# Tuning a minibinder against a winged helix protein

The starting design is an 88-residue minibinder that rests two helices against its target, a winged helix DNA-binding domain-containing protein from Pseudomonadota.

Target sequence: MDEIIHQSLRLKIMATLAATPDEAVEFKRLRSVTQATDGNLGRQLQTLAEAGYIELIKDYANNRPRTRALLTPKGAKAFADHVAYLDALLRP

Starting design: SRVERIILPLDAFVKAYYYVSREGDKEMAEEIEEYMERFKEYLERVKGELKDPKEKERIKRKAQELLERYGGNPHLRKFLEDAKRILS

Structure prediction before any mutation:
């Protein structure tokens, strides 16, 4: 069992990114689909990035800071392996 | 590879949906349906970027394998047939 992906918010983040595997997803979009607070979402994204499962891309759009998350090849494989391990269960 | 990055979530969402549906967890099944719809929208966007015909064929072959195994479920049958059609 992948303990990094096992946590419910991190699992939702990974599933969201896996649905569009080569497309970076904005923090605002992730917040909307997960219904997480900014602080919690930021912490979980950092945890996933430290594991090498996502890449955080920090740049500017229209002179405002923007954070996007992109699934890495390692993250794509880890997500798929985690789902296969759980069989019919996506959530711990 | 890009092909593997597509095949892995295709396989994962199909398996997750199948088992959750059999257990009767309607709420989780609906959530997975949303991921599957986003995945089809993604395939529509990137199909023209798969220039090598072998790339599309590998993905369609995986979808066909899943269809043979899981196509008894009507929602999964439609999803997998849609994925093949998008890539045709």
């Amino acid at each position: 069992m992948d303990e990094i992906i096992h946590q419910s918010l991190r699992l939702k983040i990974m599933a969201t990114l896996a649905a569009t595997p080569d497309e970076a997803v904005e923090f605002k979009r992730l917040r909307s689909v997960t219904q997480a607070t900014d602080g919690n979402l930021g912490r979980q994204l950092q945890t996933l990035a430290e594991a090498g499962y996502i890449e955080l891309i920090k740049d500017y759009a229209n002179n405002r800071p923007r954070t996007r998350a992109l699934l890495t090849p390692k993250g794509a494989k880890a997500f798929a392996d985690h789902v296969a391990y759980l069989d019919a269960l996506l959530r711990p | 590879s890009r092909v593997e990055r597509i095949i892995l979530p295709l396989d994962a969402f199909v398996k997750a949906y199948y088992y959750v549906s059999r257990e009767g967890d309607k709420e989780m099944a609906e959530e997975i349906e949303e991921y599957m719809e986003r995945f089809k929208e993604y395939l529509e966007r990137v199909k023209g970027e798969l220039k090598d015909p072998k790339e599309k064929e590998r993905i369609k072959r995986k979808a066909q394998e899943l269809l043979e195994r899981y196509g008894g479920n009507p929602h999964l049958r439609k999803f997998l047939e849609d994925a093949k059609r998008i890539l045709s």

On the binder's first helix, L8, P9, A12 and F13 cover a largely nonpolar target surface that includes A18, A76, F79 and V83. The second helix follows the target from K12 to the loop spanning T20 to E23. All structures and binding effects here are computed, and would take experiments to confirm.

## 1. Positions 2 and 8

Q: Binder R2 forms a salt bridge with target D22, and binder L8 lies against target A76, K77 and A80. Do R to K at position 2 and L to M at position 8 do anything to binding?

A: Not really, the pair is predicted to be neutral, and the baseline (the best design so far) stays. K2 keeps the bridge, while M8 touches only target K77. New hydrogen bonds to target L90 and R91 may offset the lost packing.

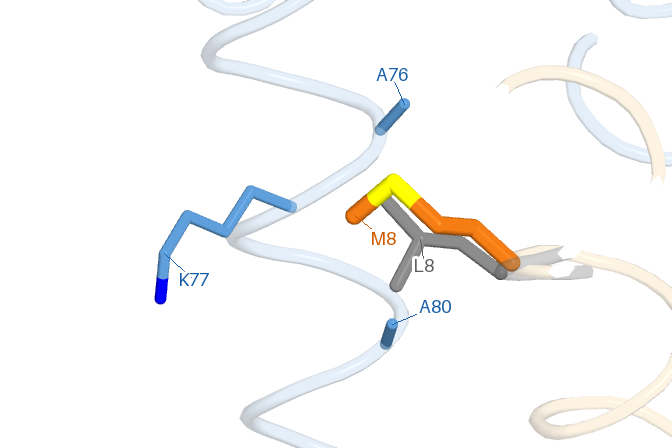
L to M at position 8 near target A76, K77 and A80, with the old side chain gray, the new one orange and target residues blue. Dashes in these pictures mark polar contacts in a single prediction; a bond that most other predictions lack is treated as absent in the text.

## 2. Positions 23 and 42

Q: Binder E23 has no steady target contact, while Y42 rests on target T20, P21 and E23 and hydrogen-bonds to D22. Do E to V at position 23 and Y to N at position 42 gain affinity?

A: No, predicted affinity falls sharply. The variant has no reliable modelled placement on the target. Losing the ring against the loop may contribute, but the two mutations cannot be separated.

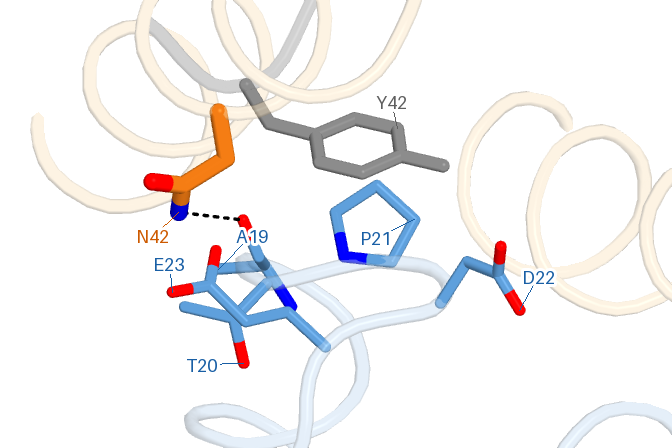
Y to N at position 42, beside target A19 through E23.

## 3. Position 28

Q: Binder M28, on the second helix, makes no lasting contact with the target. How does M to F at position 28 rate?

A: Harmful to predicted binding, most likely. F28 only grazes target L11, so the rigid ring may add bulk without finding useful packing.

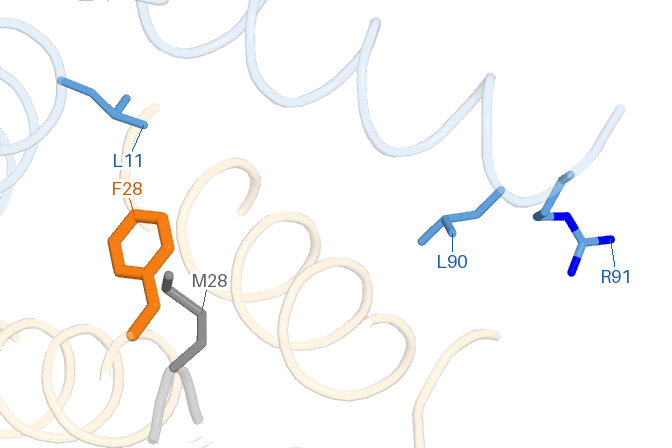
M to F at position 28, with target L11, L90 and R91.

## 4. Position 2

Q: Binder R2 pairs its positive charge with target D22. Keep or toss R to Q at position 2?

A: Toss; computed binding worsens. Q2 hardly reaches target D22. Since lysine keeps the bridge in a neutral variant, the charge is probably what counts here.

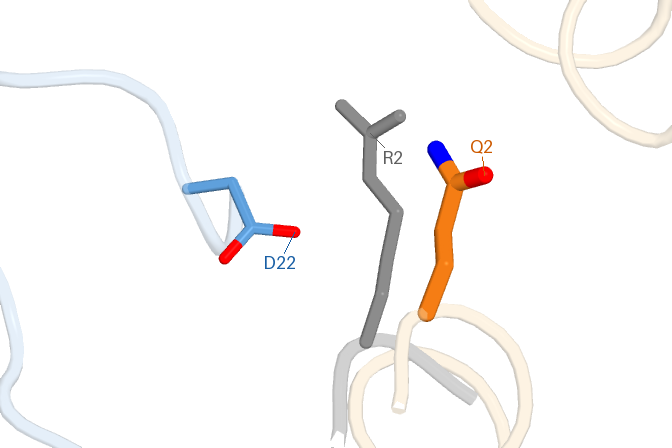
R to Q at position 2, beside target D22.

## 5. Position 31

Q: Binder E31, on the second helix, forms a salt bridge with target K12. Should we expect E to F at position 31 to boost binding?

A: Yes, a large boost is predicted, and this variant becomes the baseline. F31 packs against target K12 and V33. Binder M28 now reaches target S8 and L11, and binder P9 meets target P21, though some packing on target F79, V83 and E23 goes. A ring can suit valine and the hydrocarbon stem of lysine, but the gain may also reflect how this particular design resettles.

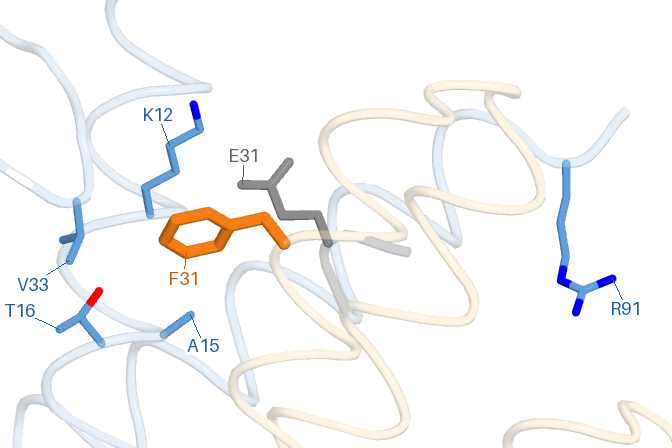
E to F at position 31, with target K12, A15, T16 and V33.

## 6. Positions 31 and 39

Q: Binder F31 covers target K12 and V33, and binder F39 sits on target A19. Do F to V at position 31 and F to V at position 39 affect binding at all?

A: Yes, they greatly weaken predicted binding, and no dependable pose emerges. Short, branched valines plausibly leave gaps and suit a helix poorly, though neither can be blamed individually.

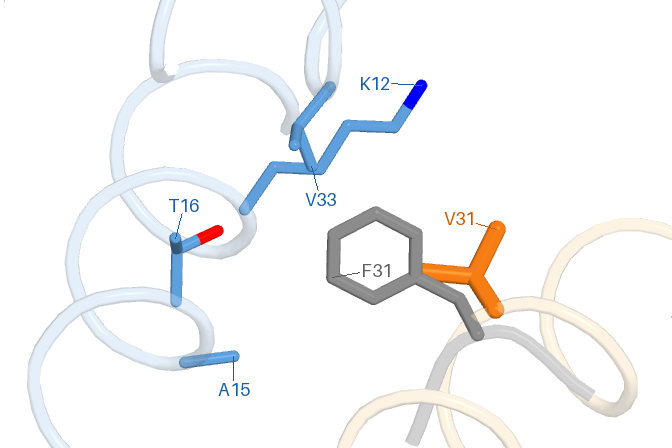
F to V at position 31, with target K12, A15, T16 and V33.

## 7. Position 9

Q: Binder P9, in the first helix, touches target A18 and P21. Is P to I at position 9 a gain-of-affinity mutation?

A: No, modelled affinity is about unchanged. I9 touches the same residues, suggesting that either nonpolar side chain can fill this spot.

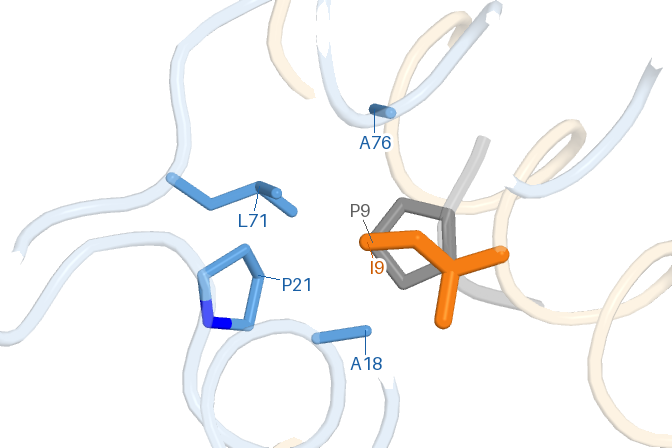
P to I at position 9, among target A18, P21, L71 and A76.

## 8. Positions 23 and 35

Q: In the baseline, binder E23 leans on target L90, and binder Y35 spans target A15, T16, A19 and V33. How do E to K at position 23 and Y to Q at position 35 rate together?

A: Beneficial, by prediction, and both join the baseline. K23 only brushes target L90, and Q35 keeps target A15 and T16. Meanwhile binder L8 gains target P73, and binder R22 settles against target D87 and L90. The benefit may therefore be indirect, and neither mutation earns sole credit.

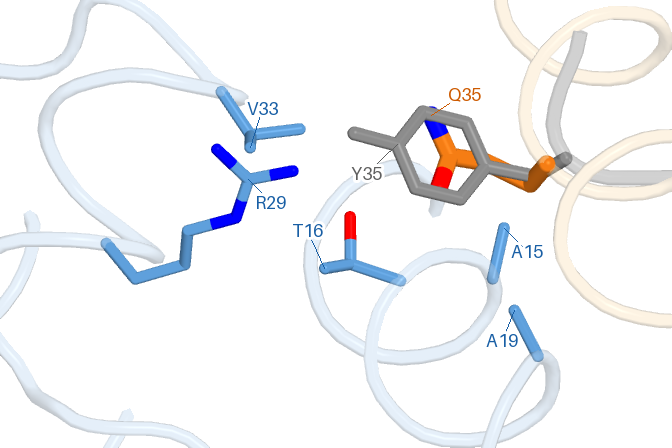
Y to Q at position 35, with target A15, T16, A19, R29 and V33.

## 9. Position 4

Q: Binder E4 just skims target P73. Is E to D at position 4 one to keep or toss?

A: Either; computed binding is unaffected, so the baseline stands. The shorter D4 has no steady contact, but there seems little to lose.

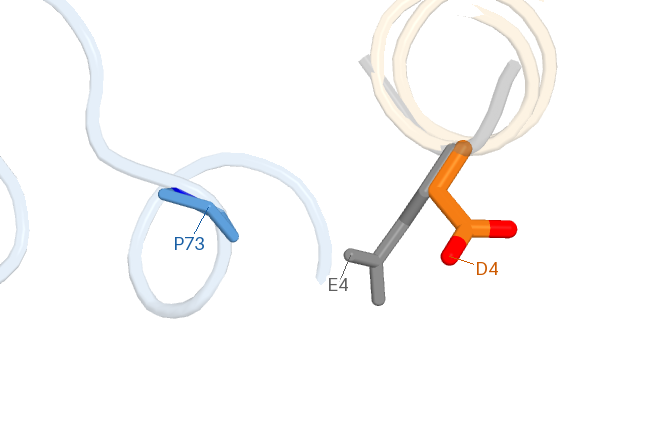
E to D at position 4, near target P73.

## 10. Position 22

Q: Binder R22 packs against target D87 and L90, forms a salt bridge with D87 and hydrogen-bonds to the backbone of R91. Should we expect R to H at position 22 to boost binding?

A: No, expect no real change. H22 retains only target L90, and binder L8 and P9 lose some packing. Binder K15 picks up target V83, A84 and D87, which may compensate.

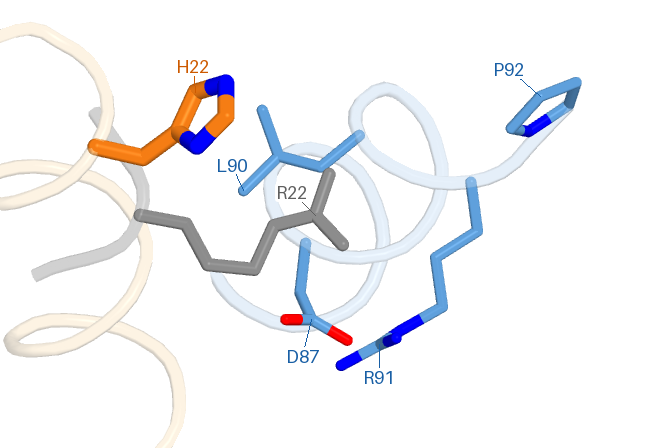
R to H at position 22, with target D87, L90, R91 and P92.

## 11. Position 45

Q: Binder R45, on the second helix, forms a salt bridge with target E23. Does R to H at position 45 do anything to binding?

A: Not really, the prediction is neutral. H45 loses touch with the target, so the bridge probably adds little, as is common for charge pairs exposed to water.

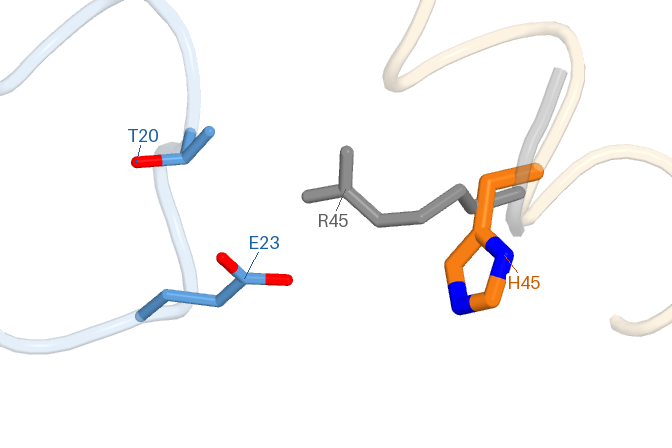
R to H at position 45, near target T20 and E23.

## 12. Position 21

Q: Binder S21, in the first helix, has no regular partner on the target. Does S to A at position 21 gain affinity?

A: No, predicted affinity holds level. A21 makes no steady contact either, and alanine's preference for helices brings no evident benefit.

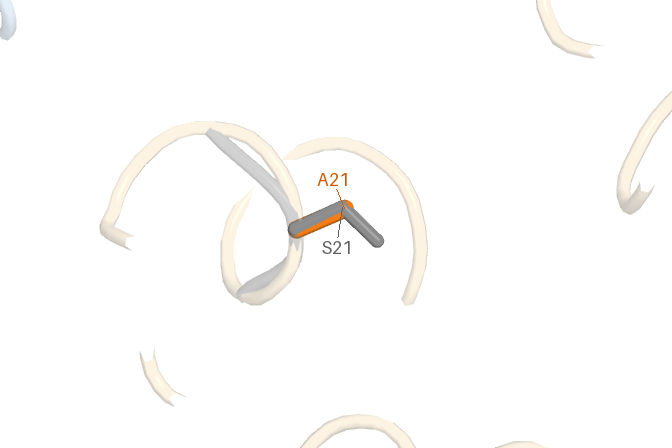
S to A at position 21, with no target residue close enough to draw.

## 13. Positions 35 and 42

Q: Binder Q35 touches target A15 and T16, and binder Y42 lines the target loop from T20 to E23. How do Q to H at position 35 and Y to R at position 42 rate?

A: Most likely neutral for modelled binding. H35 adds target A19, while R42 touches target T20 and forms a salt bridge with D22. These gains may balance the reduced loop packing and the loss of binder R45's salt bridge.

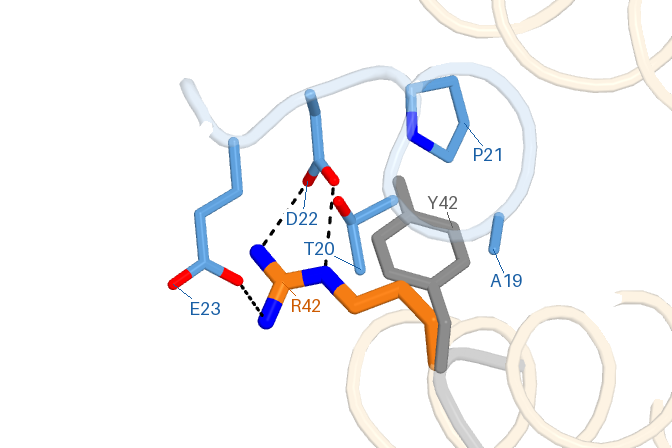
Y to R at position 42, beside target A19 through E23.

## 14. Position 31

Q: Binder F31 lies against target K12 and V33. Keep or toss F to M at position 31?

A: Toss; predicted binding worsens. M31 keeps both partners and adds target A15, so its own contacts do not explain the drop. The cost may lie elsewhere, as binder L8, A16 and R22 lose packing on target P73, F79 and D87, respectively.

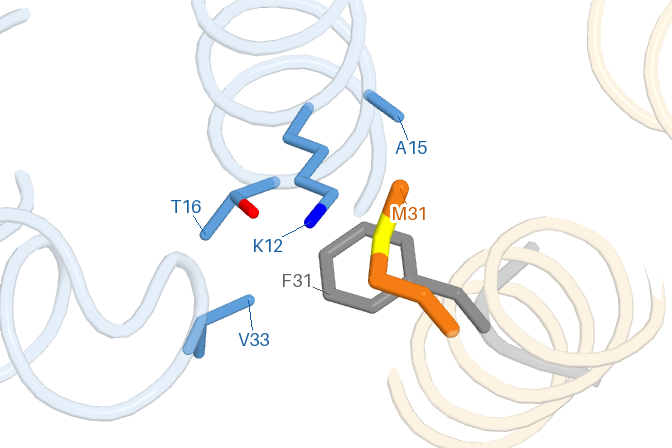
F to M at position 31, with target K12, A15, T16 and V33.

## 15. Positions 31 and 35

Q: Binder F31 meets target K12 and V33, and one turn along, Q35 meets target A15 and T16. Should we expect a boost from F to D at position 31 and Q to L at position 35?

A: No, expect a steep decline. D31 forms a salt bridge with target K12 and L35 adds target A19, but the first helix loses contacts with target P21, P73 and K77. Aspartate is short and a poor helix former, which might shift the fit, though leucine could share the blame.

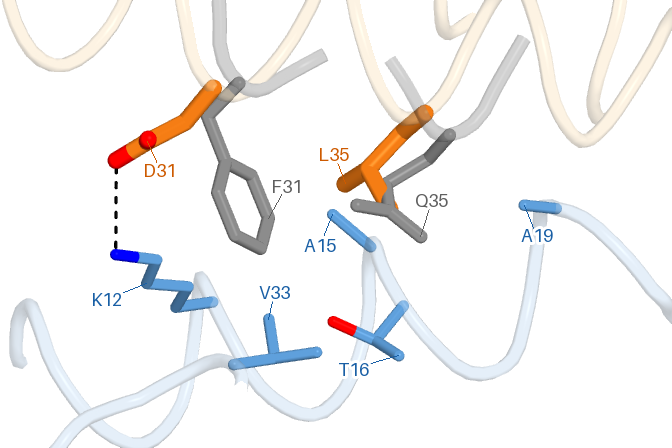
F to D at position 31 and Q to L at position 35, with target K12, A15, T16, A19 and V33.

## 16. Positions 5 and 42

Q: Binder R5 pairs with target D22 and touches P73, while binder Y42 lies along the target loop. Do R to V at position 5 and Y to N at position 42 change binding at all?

A: Not really, they are computed to be neutral. V5 finds target P21 and N42 holds target T20, with both bonds to D22 gone. N42 is tolerated here, so variant 2's decline probably involves its V23 or the earlier baseline.

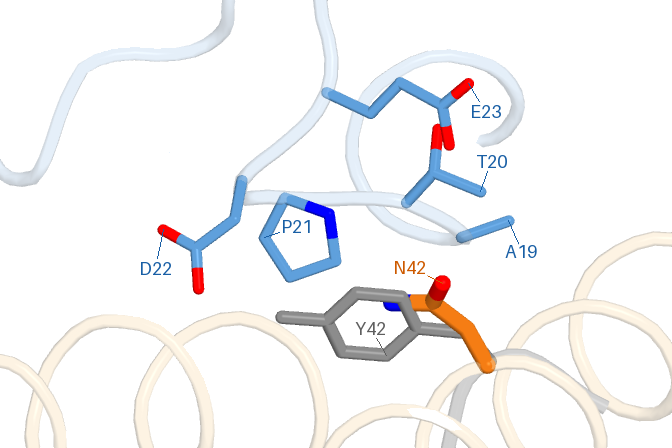
Y to N at position 42, beside target A19 through E23.

## 17. Position 5

Q: Binder R5 touches target P73 and offers a positive charge to D22. Is the reversal, R to E at position 5, a gain-of-affinity mutation?

A: No, predicted affinity stays about the same. E5 packs against target P21 and D22 despite the like charges. Binder R45 switches its salt bridge from target E23 to D22, perhaps easing the repulsion.

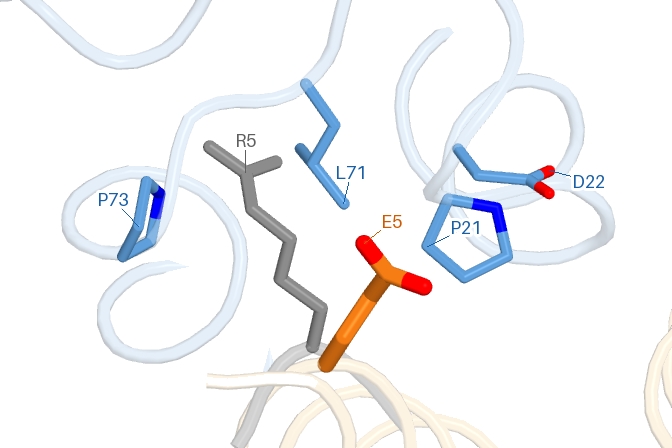
R to E at position 5, with target P21, D22, L71 and P73.

## 18. Position 31

Q: Binder F31 rests on target K12 and V33. How does F to E at position 31, a return to the starting residue, rate?

A: Neutral, by prediction, so F31 stays. E31 both packs against target K12 and forms a salt bridge with it, and binder P9 gains target A76. Given the large gain in variant 5, the ring's value apparently depends on context, mattering less once binder K23 and Q35 are present.

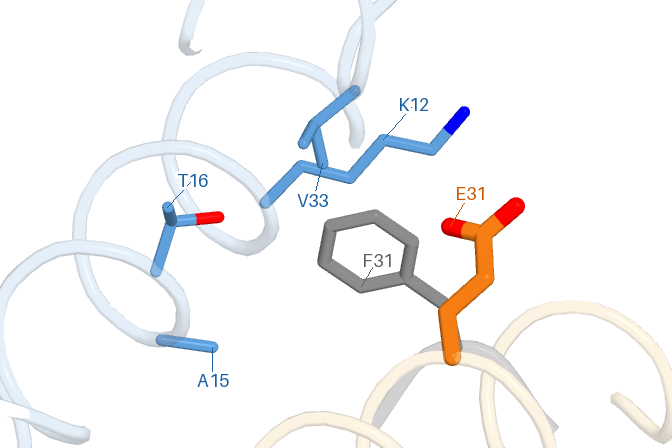
F to E at position 31, with target K12, A15, T16 and V33.

## 19. Positions 12 and 19

Q: Binder A12 nestles against target F79 and A80, and binder Y19 covers target L86, D87 and L90. Keep or toss A to K at position 12 with Y to F at position 19?

A: Toss; computed binding is far worse. The new lysine adds target V83, F19 loses target D87, and binder L8 and P9 give up packing. A long, charged side chain on a nonpolar patch may displace the first helix, although the missing tyrosine hydroxyl could also matter.

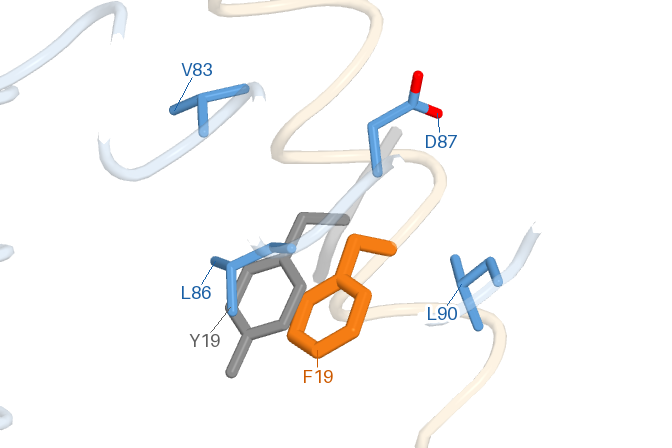
Y to F at position 19, with target V83, L86, D87 and L90.

## What this target wants from a binder

The best design is variant 8, predicted to bind far better than the start. It carries E to K at position 23, E to F at position 31 and Y to Q at position 35, and its interface is modelled with confidence.

Final design: SRVERIILPLDAFVKAYYYVSRKGDKEMAEFIEEQMERFKEYLERVKGELKDPKEKERIKRKAQELLERYGGNPHLRKFLEDAKRILS

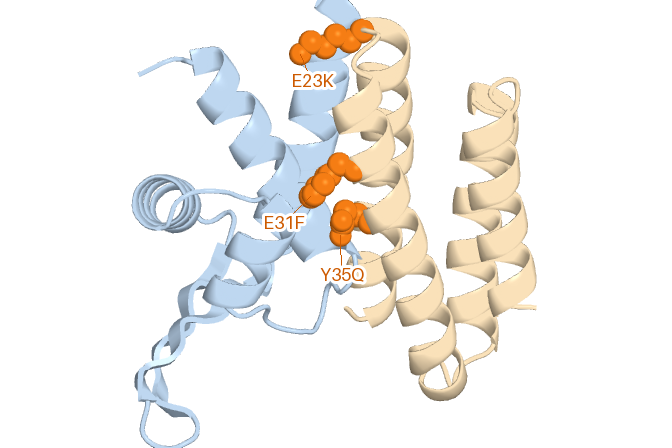
The whole final complex, with the target pale blue, the binder pale orange and side chains that differ from the start as orange spheres.

The predictions favor a largely nonpolar face on the binder's first helix. L8, P9, A12, F13 and A16 cover the target around A18, A76 and F79, while Y19 and R22 reach target D87 and L90. Isoleucine serves as well as proline at position 9. Positive charge at position 2 looks helpful in the starting design, though its bridge is absent from the final interface.

On the second helix, they favor methionine over phenylalanine at position 28, and phenylalanine at position 31 against target K12 and V33. Glutamate does about as well there once the favorable pairing of binder K23 and Q35 is in place, while methionine does worse. Binder F39 and Y42 continue the interface onto target A19 and the adjoining loop, where positions 5, 42 and 45 accept quite different side chains in the later variants.

The combinations to avoid are valines at 31 and 39, aspartate at 31 with leucine at 35, lysine at 12 with phenylalanine at 19, and valine at 23 with asparagine at 42. Overall, the predictions appear to favor keeping both helices well seated over adding any single contact or salt bridge.